Researcher: The target is a DUF433 domain-containing protein from the Terrabacteria group: MIARQPGIRRGRPILAGTSVSVNRIVRWHKQGIAPEEIGRRIGHVSIAQIYAALTYYHANREAVEADMAGEDEEADRLEQEWYEAERGQR

The starting minibinder is: SISRKEFKEQYERRRKSFLTAVAQAKEEFLNGESGLTPEEFAITLKGFLFTFEESVRNLEKLLN

Folding the sequences together gives this model.
């Protein structure tokens, strides 16, 4: 149910046969969004796949948390670069 | 926060979704689509149960 493919999500864990990352599902889970609602938001995955992703997260919590933290740091850096570029174009 | 009525309704939706997830995973295992050994399938279901229990605990935190 969980796979890694180098050309998809930079080799991060995904739902097998899709490009849906475990990280995407876990972020909604941490916001308190129920598994059935996560499935509805994505639209093309089964509830079994959502449970598999969350189960993977619990079994690999440290690694998944580190991956998500790295994503957050990169997003924060890009946002700051955007603000600096906009201010410089004033 | 949520009322006891809202909690019961949301709990039942989560329970139904959990049972659906188990049924889907079982079907994939029995059809050979999952590629899991019987031991790996049992571990999968234990993980699904843990995930359902955590979902209920999160819902309980919203109870008034």
């Amino acid at each position: 149910m969980i796979a890694r493919q180098p050309g998809i999500r930079r080799g991060r864990p995904i739902l097998a046969g899709t490009s849906v990352s475990v990280n995407r599902i876990v972020r909604w889970h941490k916001q308190g969004i129920a598994p059935e609602e996560i499935g509805r938001r994505i639209g093309h995955v089964s509830i079994a796949q959502i449970y598999a992703a969350l189960t993977y997260y619990h079994a690999n919590r440290e690694a998944v948390e580190a991956d998500m933290a790295g994503e957050d740091e990169e997003a924060d850096r890009l946002e700051q670069e955007w603000y600096e570029a906009e201010r410089g174009q004033r | 926060s949520i009322s006891r009525k809202e909690f019961k309704e949301q709990y039942e939706r989560r329970r139904k979704s959990f049972l659906t997830a188990v049924a889907q995973a079982k079907e994939e295992f029995l059809n050979g689509e999952s590629g899991l050994t019987p031991e790996e399938f049992a571990i999968t279901l234990k993980g699904f149960l843990f995930t359902f229990e955590e979902s209920v605990r999160n819902l309980e935190k919203l109870l008034n």

Modeller: Every structure and binding outcome here is predicted, and none is measured.

Researcher: Does changing the binder's serine 17 to alanine make it better or worse?

Modeller: Neither; predicted binding stays comparable. Ala17 rests against the target's Glu36 and Ile47 just as serine does, so the hydroxyl seems to add little. The starting design remains our baseline.

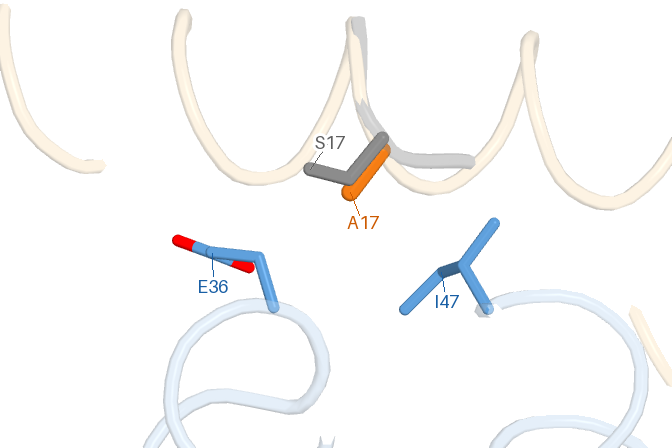
Serine 17 to alanine beside target Glu36 and Ile47, with the old side chain gray, the new one orange and target residues blue. These views use one predicted model apiece and draw its polar contacts as dashes; the text counts only contacts that most of the models share.

Researcher: Is a mutant with phenylalanine 48 to isoleucine and asparagine 58 to histidine likely to gain or lose affinity?

Modeller: It is predicted to lose a great deal, with no reliable bound arrangement. In the baseline, Phe48 on the binder's second helix covers target Ala48, Tyr51 and Ala52, while Asn58 only grazes target His29. Losing the broad ring is a plausible cause, but neither substitution is tested alone.

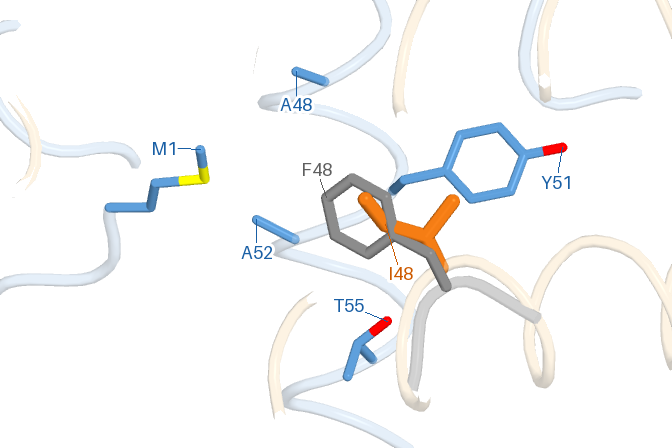
Phenylalanine 48 to isoleucine, overlaid on the baseline pose near target Ala48, Tyr51 and Ala52.

Researcher: What is the effect of alanine 21 to tyrosine on binding?

Modeller: Negative, and strongly so in the prediction. Ala21, on the binder's first helix, nestles among target Ile47, Ala48 and Tyr51. The mutant has no convincing placement, probably because a space suited to a methyl group cannot take a ring.

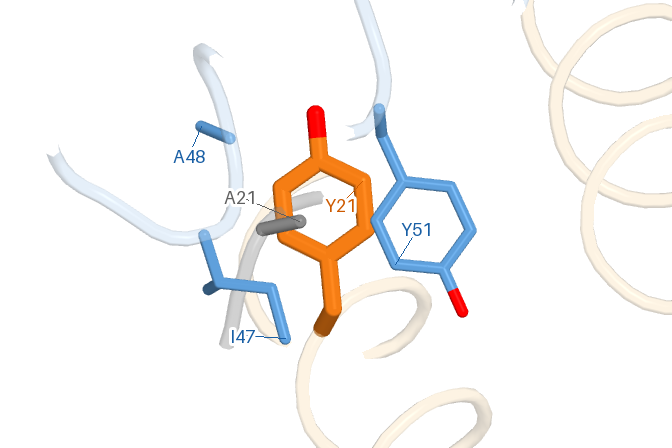
Alanine 21 to tyrosine, with target Ile47, Ala48 and Tyr51.

Researcher: Does leucine 62 to glutamine give a better or a worse binder?

Modeller: Neither; it is predicted to be comparable. Neither residue makes lasting contact with the target. A hydrogen bond appears between binder Ser17 and target Glu36 without evident benefit, and the baseline stands.

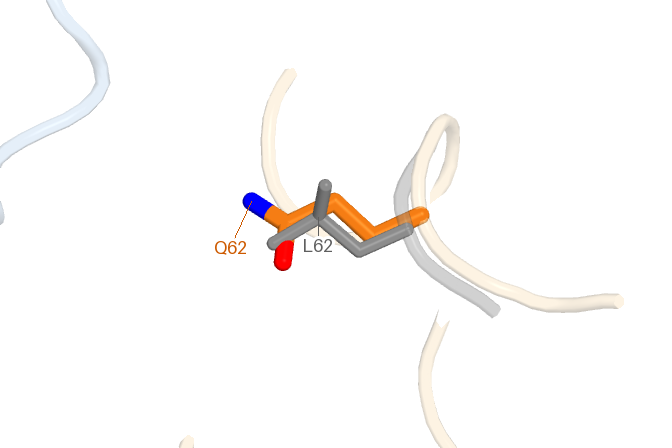
Leucine 62 to glutamine, with no target residue near enough to draw.

Researcher: Would alanine 21 to arginine raise or lower affinity?

Modeller: It is expected to lower it sharply. Alanine's fit against target Ile47, Ala48 and Tyr51 gives way to an uncertain placement. A long, charged side chain likely suits neither the size nor the nonpolar character of this spot.

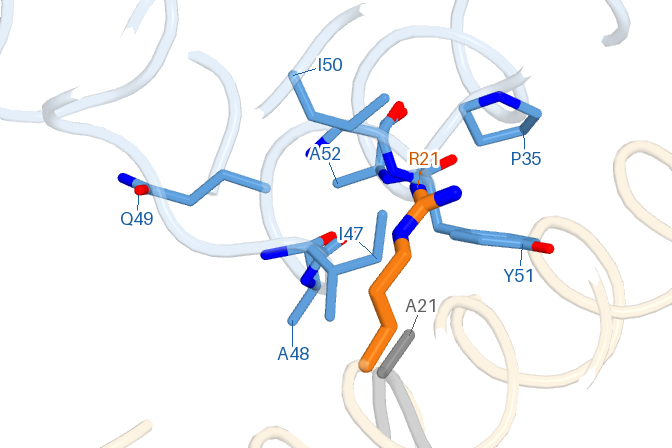
Alanine 21 to arginine, overlaid on the baseline pose near target Ile47, Ala48 and Tyr51.

Researcher: What is the effect of glycine 47 to alanine together with serine 55 to arginine?

Modeller: Strongly negative, as modelled. The binder's Gly47 backbone hydrogen-bonds to target Thr55, and its Ser55 brushes target Pro35. The mutant yields no dependable complex. Either larger side chain could hold the helix away from the target, so the blame cannot be assigned.

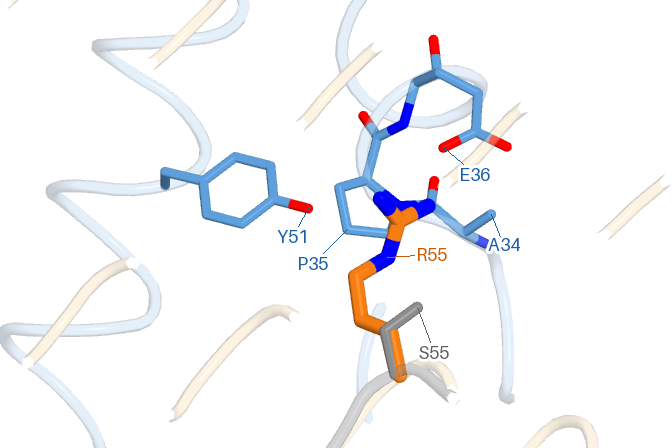
Serine 55 to arginine, overlaid on the baseline pose near target Ala34, Pro35, Glu36 and Tyr51.

Researcher: Is the binder better or worse with phenylalanine 48 to glutamine?

Modeller: Far worse, by prediction, and it cannot be placed with confidence. This substitution comes alone, so Phe48 itself matters. A polar amide is presumably a poor replacement for a ring lying across target Ala48, Tyr51 and Ala52.

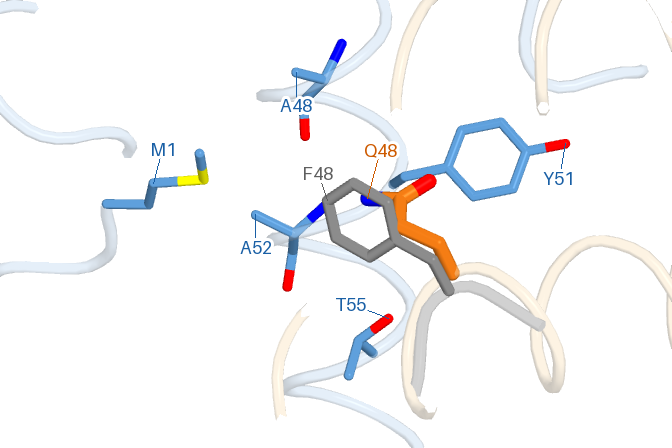
Phenylalanine 48 to glutamine, overlaid on the baseline pose near target Ala48, Tyr51 and Ala52.

Researcher: Does affinity rise or fall with phenylalanine 48 to leucine plus phenylalanine 50 to threonine?

Modeller: Predicted affinity falls steeply, leaving no trustworthy pose. The binder gives up two rings, one on the patch around target Tyr51 and one, Phe50, against target His58. Leucine stays hydrophobic but lacks a flat face, and threonine is short, so either could be responsible.

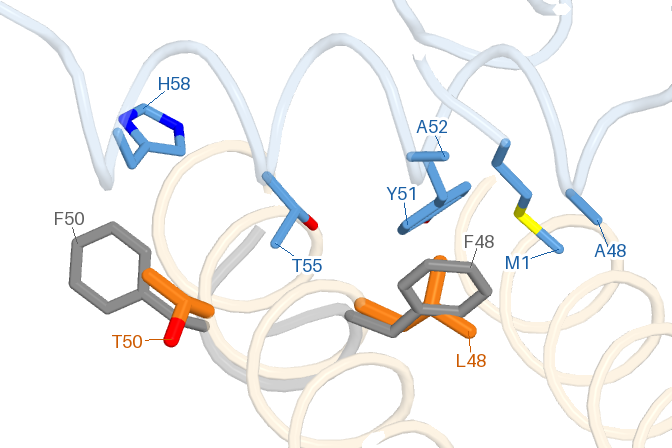
Phenylalanine 48 to leucine and phenylalanine 50 to threonine, overlaid on the baseline pose near target Tyr51, Ala52 and His58.

Researcher: What do glycine 47 to serine and phenylalanine 48 to isoleucine do to binding?

Modeller: Their computed effect is strongly negative, and the docking becomes uncertain. Serine may crowd the backbone's approach to target Thr55, while isoleucine may cover the neighbouring nonpolar patch poorly. Their shares cannot be separated.

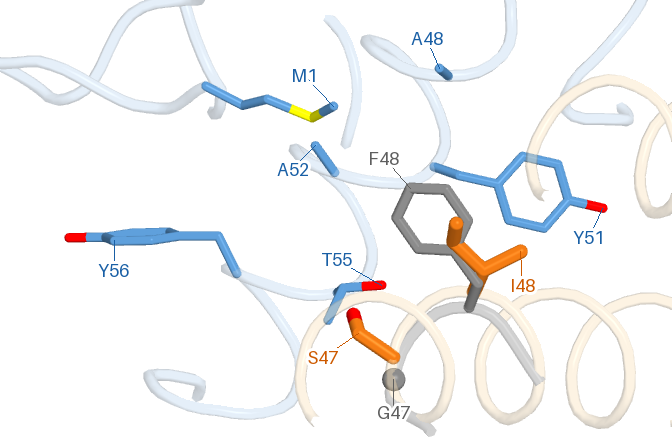
Glycine 47 to serine and phenylalanine 48 to isoleucine, overlaid on the baseline pose near target Tyr51, Ala52 and Thr55.

Researcher: Does serine 17 to glycine make a better or a worse binder?

Modeller: A far better one in the prediction, and it becomes the baseline. Serine rests on target Glu36 and Ile47, whereas glycine only skims Ile47 and Tyr51. Binder Gln24 also loses its hydrogen bond to the target's Ile47 backbone. These contacts do not explain the gain, though removing the side chain may ease the helix's fit.

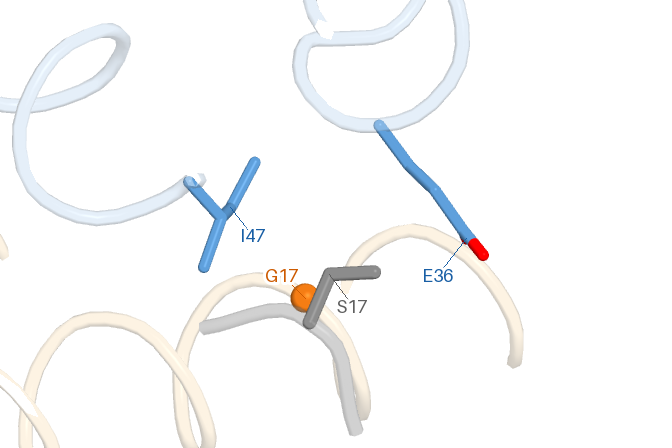
Serine 17 to glycine, with target Glu36 and Ile47.

Researcher: Is glycine 47 to histidine with threonine 51 to glutamine likely to gain or lose affinity?

Modeller: A large loss is predicted, with no credible bound position. In the baseline, binder Gly47 and Thr51 both hydrogen-bond to target Thr55, and Thr51 also meets target Tyr51, Leu54 and His58. Both replacements are bulkier, and either may obstruct this close approach.

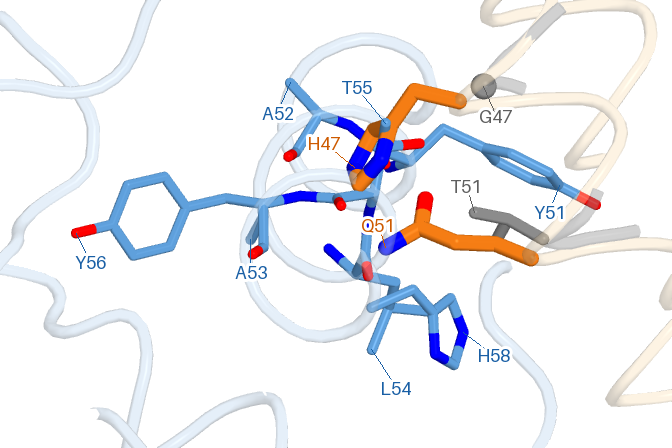
Glycine 47 to histidine and threonine 51 to glutamine, overlaid on the baseline pose near target Tyr51, Leu54, Thr55 and His58.

Researcher: What is the effect of glycine 17 to serine with glutamate 28 to alanine?

Modeller: Strongly negative for predicted binding. The restored Ser17 touches target Ile47 and hydrogen-bonds to Glu36, while binder position 28 has no stable contact before or after. Given the earlier single substitution at 17, serine is the likelier cause, despite its added hydrogen bond.

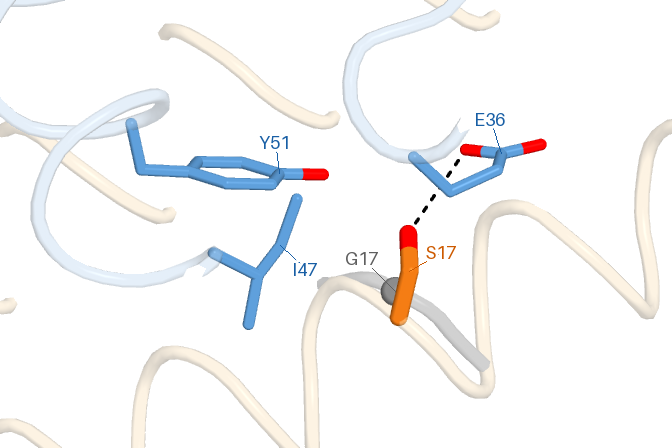
Glycine 17 to serine, with target Glu36, Ile47 and Tyr51.

Researcher: Is the binder better or worse with phenylalanine 18 to tyrosine and threonine 51 to valine?

Modeller: Far better, as modelled, and both join Gly17 in the baseline. Tyr18 keeps the ring contact with target Tyr51. Val51 still meets target Tyr51 and Leu54, but gives up His58 and the hydrogen bond to Thr55. Binder Arg14 moves from target Ala34 to Glu36, and binder Glu54 gains contact with target His29. Valine may suit its nonpolar neighbours better, but neither substitution can be credited alone.

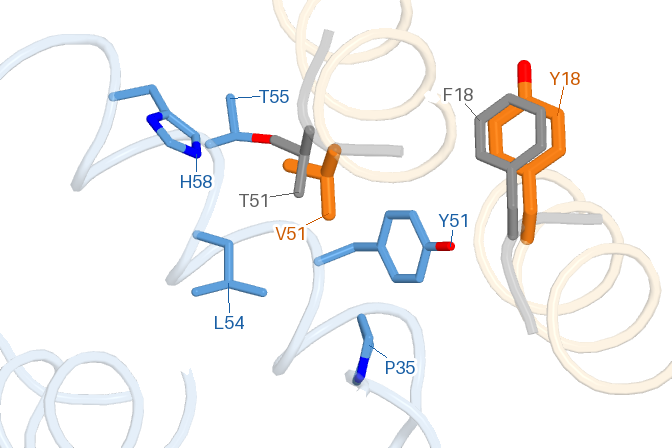
Phenylalanine 18 to tyrosine and threonine 51 to valine, with target Tyr51, Leu54, Thr55 and His58.

Researcher: Would alanine 21 to phenylalanine raise or lower affinity?

Modeller: It is predicted to lower it greatly. The ring still reaches target Ile47, Ala48 and Tyr51, but the binder shifts, apparently to make room. Its Thr20 leaves target Ile47, and its Gln24 loses the hydrogen bond to the target's Ala48 backbone. New contacts, including a salt bridge from binder Glu54 to target Arg61, do not compensate.

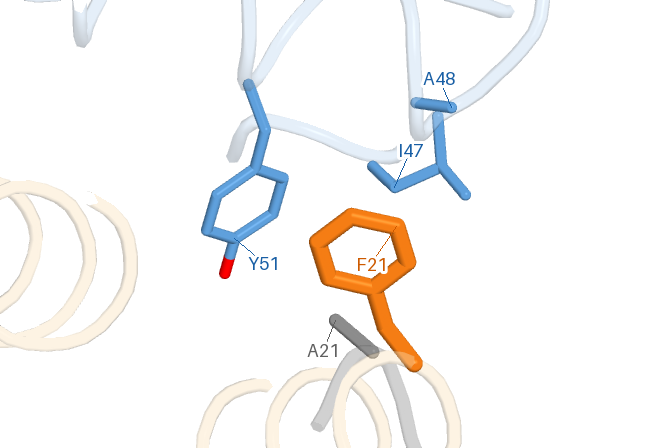
Alanine 21 to phenylalanine near target Ile47, Ala48 and Tyr51, with the old binder overlaid on the new pose.

Researcher: What is the effect of serine 55 to alanine?

Modeller: Neutral, by prediction, so the baseline keeps serine. It lightly touches target Ala34 and Pro35, and alanine grazes only Pro35. Either small residue seems acceptable at this edge.

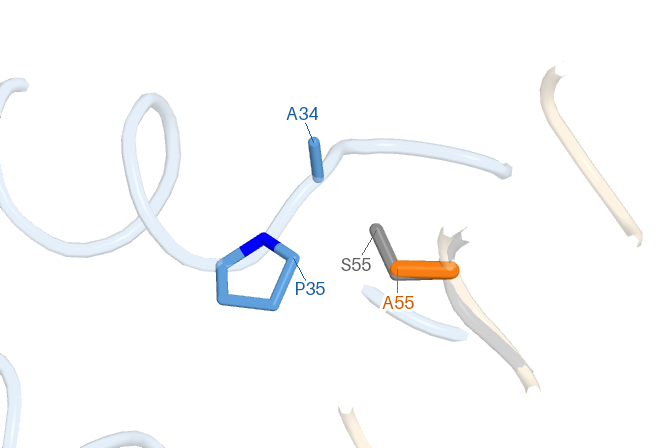
Serine 55 to alanine, with target Ala34 and Pro35.

Researcher: Do threonine 20 to valine and phenylalanine 48 to valine make a better or a worse binder?

Modeller: A worse one, in the prediction. Val20 keeps threonine's contact with target Ile47, but Val48 reaches only Tyr51, losing target Ala48 and Ala52. Binder Ala21 also loses target Ile47 and Ala48, and Gln24 its bond to the target backbone. Reduced coverage at 48 is the likelier cause, though Val20 may contribute.

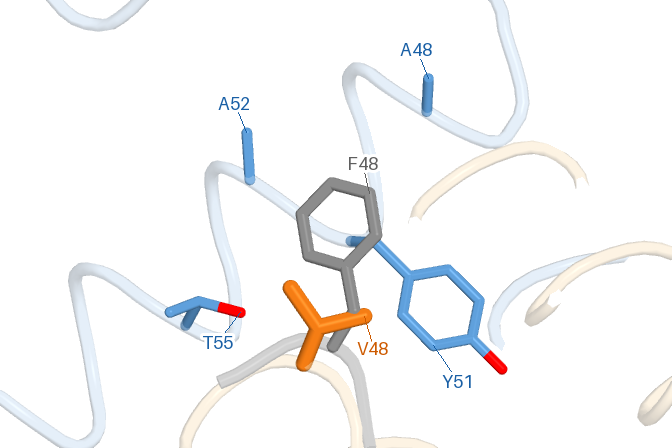
Phenylalanine 48 to valine, with target Ala48, Tyr51, Ala52 and Thr55.

Researcher: Which design is best overall?

Modeller: The one carrying serine 17 to glycine, phenylalanine 18 to tyrosine and threonine 51 to valine. It is predicted to bind far better than the start, with a confidently modelled interface.

Its sequence is: SISRKEFKEQYERRRKGYLTAVAQAKEEFLNGESGLTPEEFAITLKGFLFVFEESVRNLEKLLN

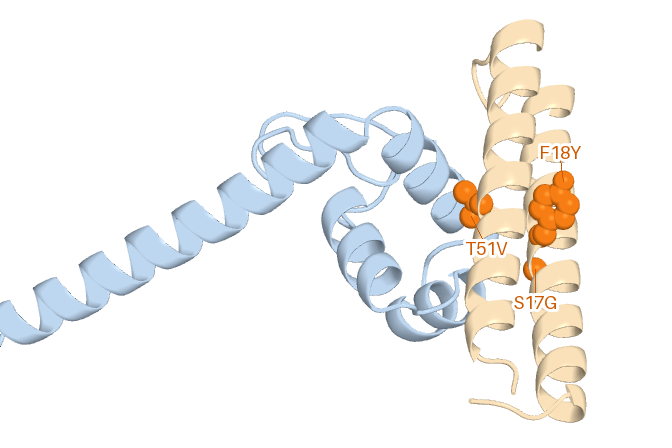
The whole final complex, with the target pale blue, the binder pale orange and side chains that differ from the start as orange spheres.

Researcher: What does this target want from a binder?

Modeller: The predictions favor hydrophobic cover around target Tyr51, supplied by binder Tyr18, Phe48, Val51 and Phe52, with Tyr18 and Val51 supported only as a pair. They also favor very small residues where the helices approach the target: glycine at 17, alanine at 21 and probably glycine at 47, which is never changed alone. Around this core, binder Thr20 meets target Ile47, Phe50 meets His58 and Arg14 meets Glu36. Binder Gln24 hydrogen-bonds to the target's Ala48 backbone, and binder Glu54 to target His29 and His58.

The predictions argue against bulk at binder position 21, serine at 17, and trading the ring at 48 for a polar or, probably, a smaller aliphatic side chain. Close fit appears to count for more here than an extra hydrogen bond.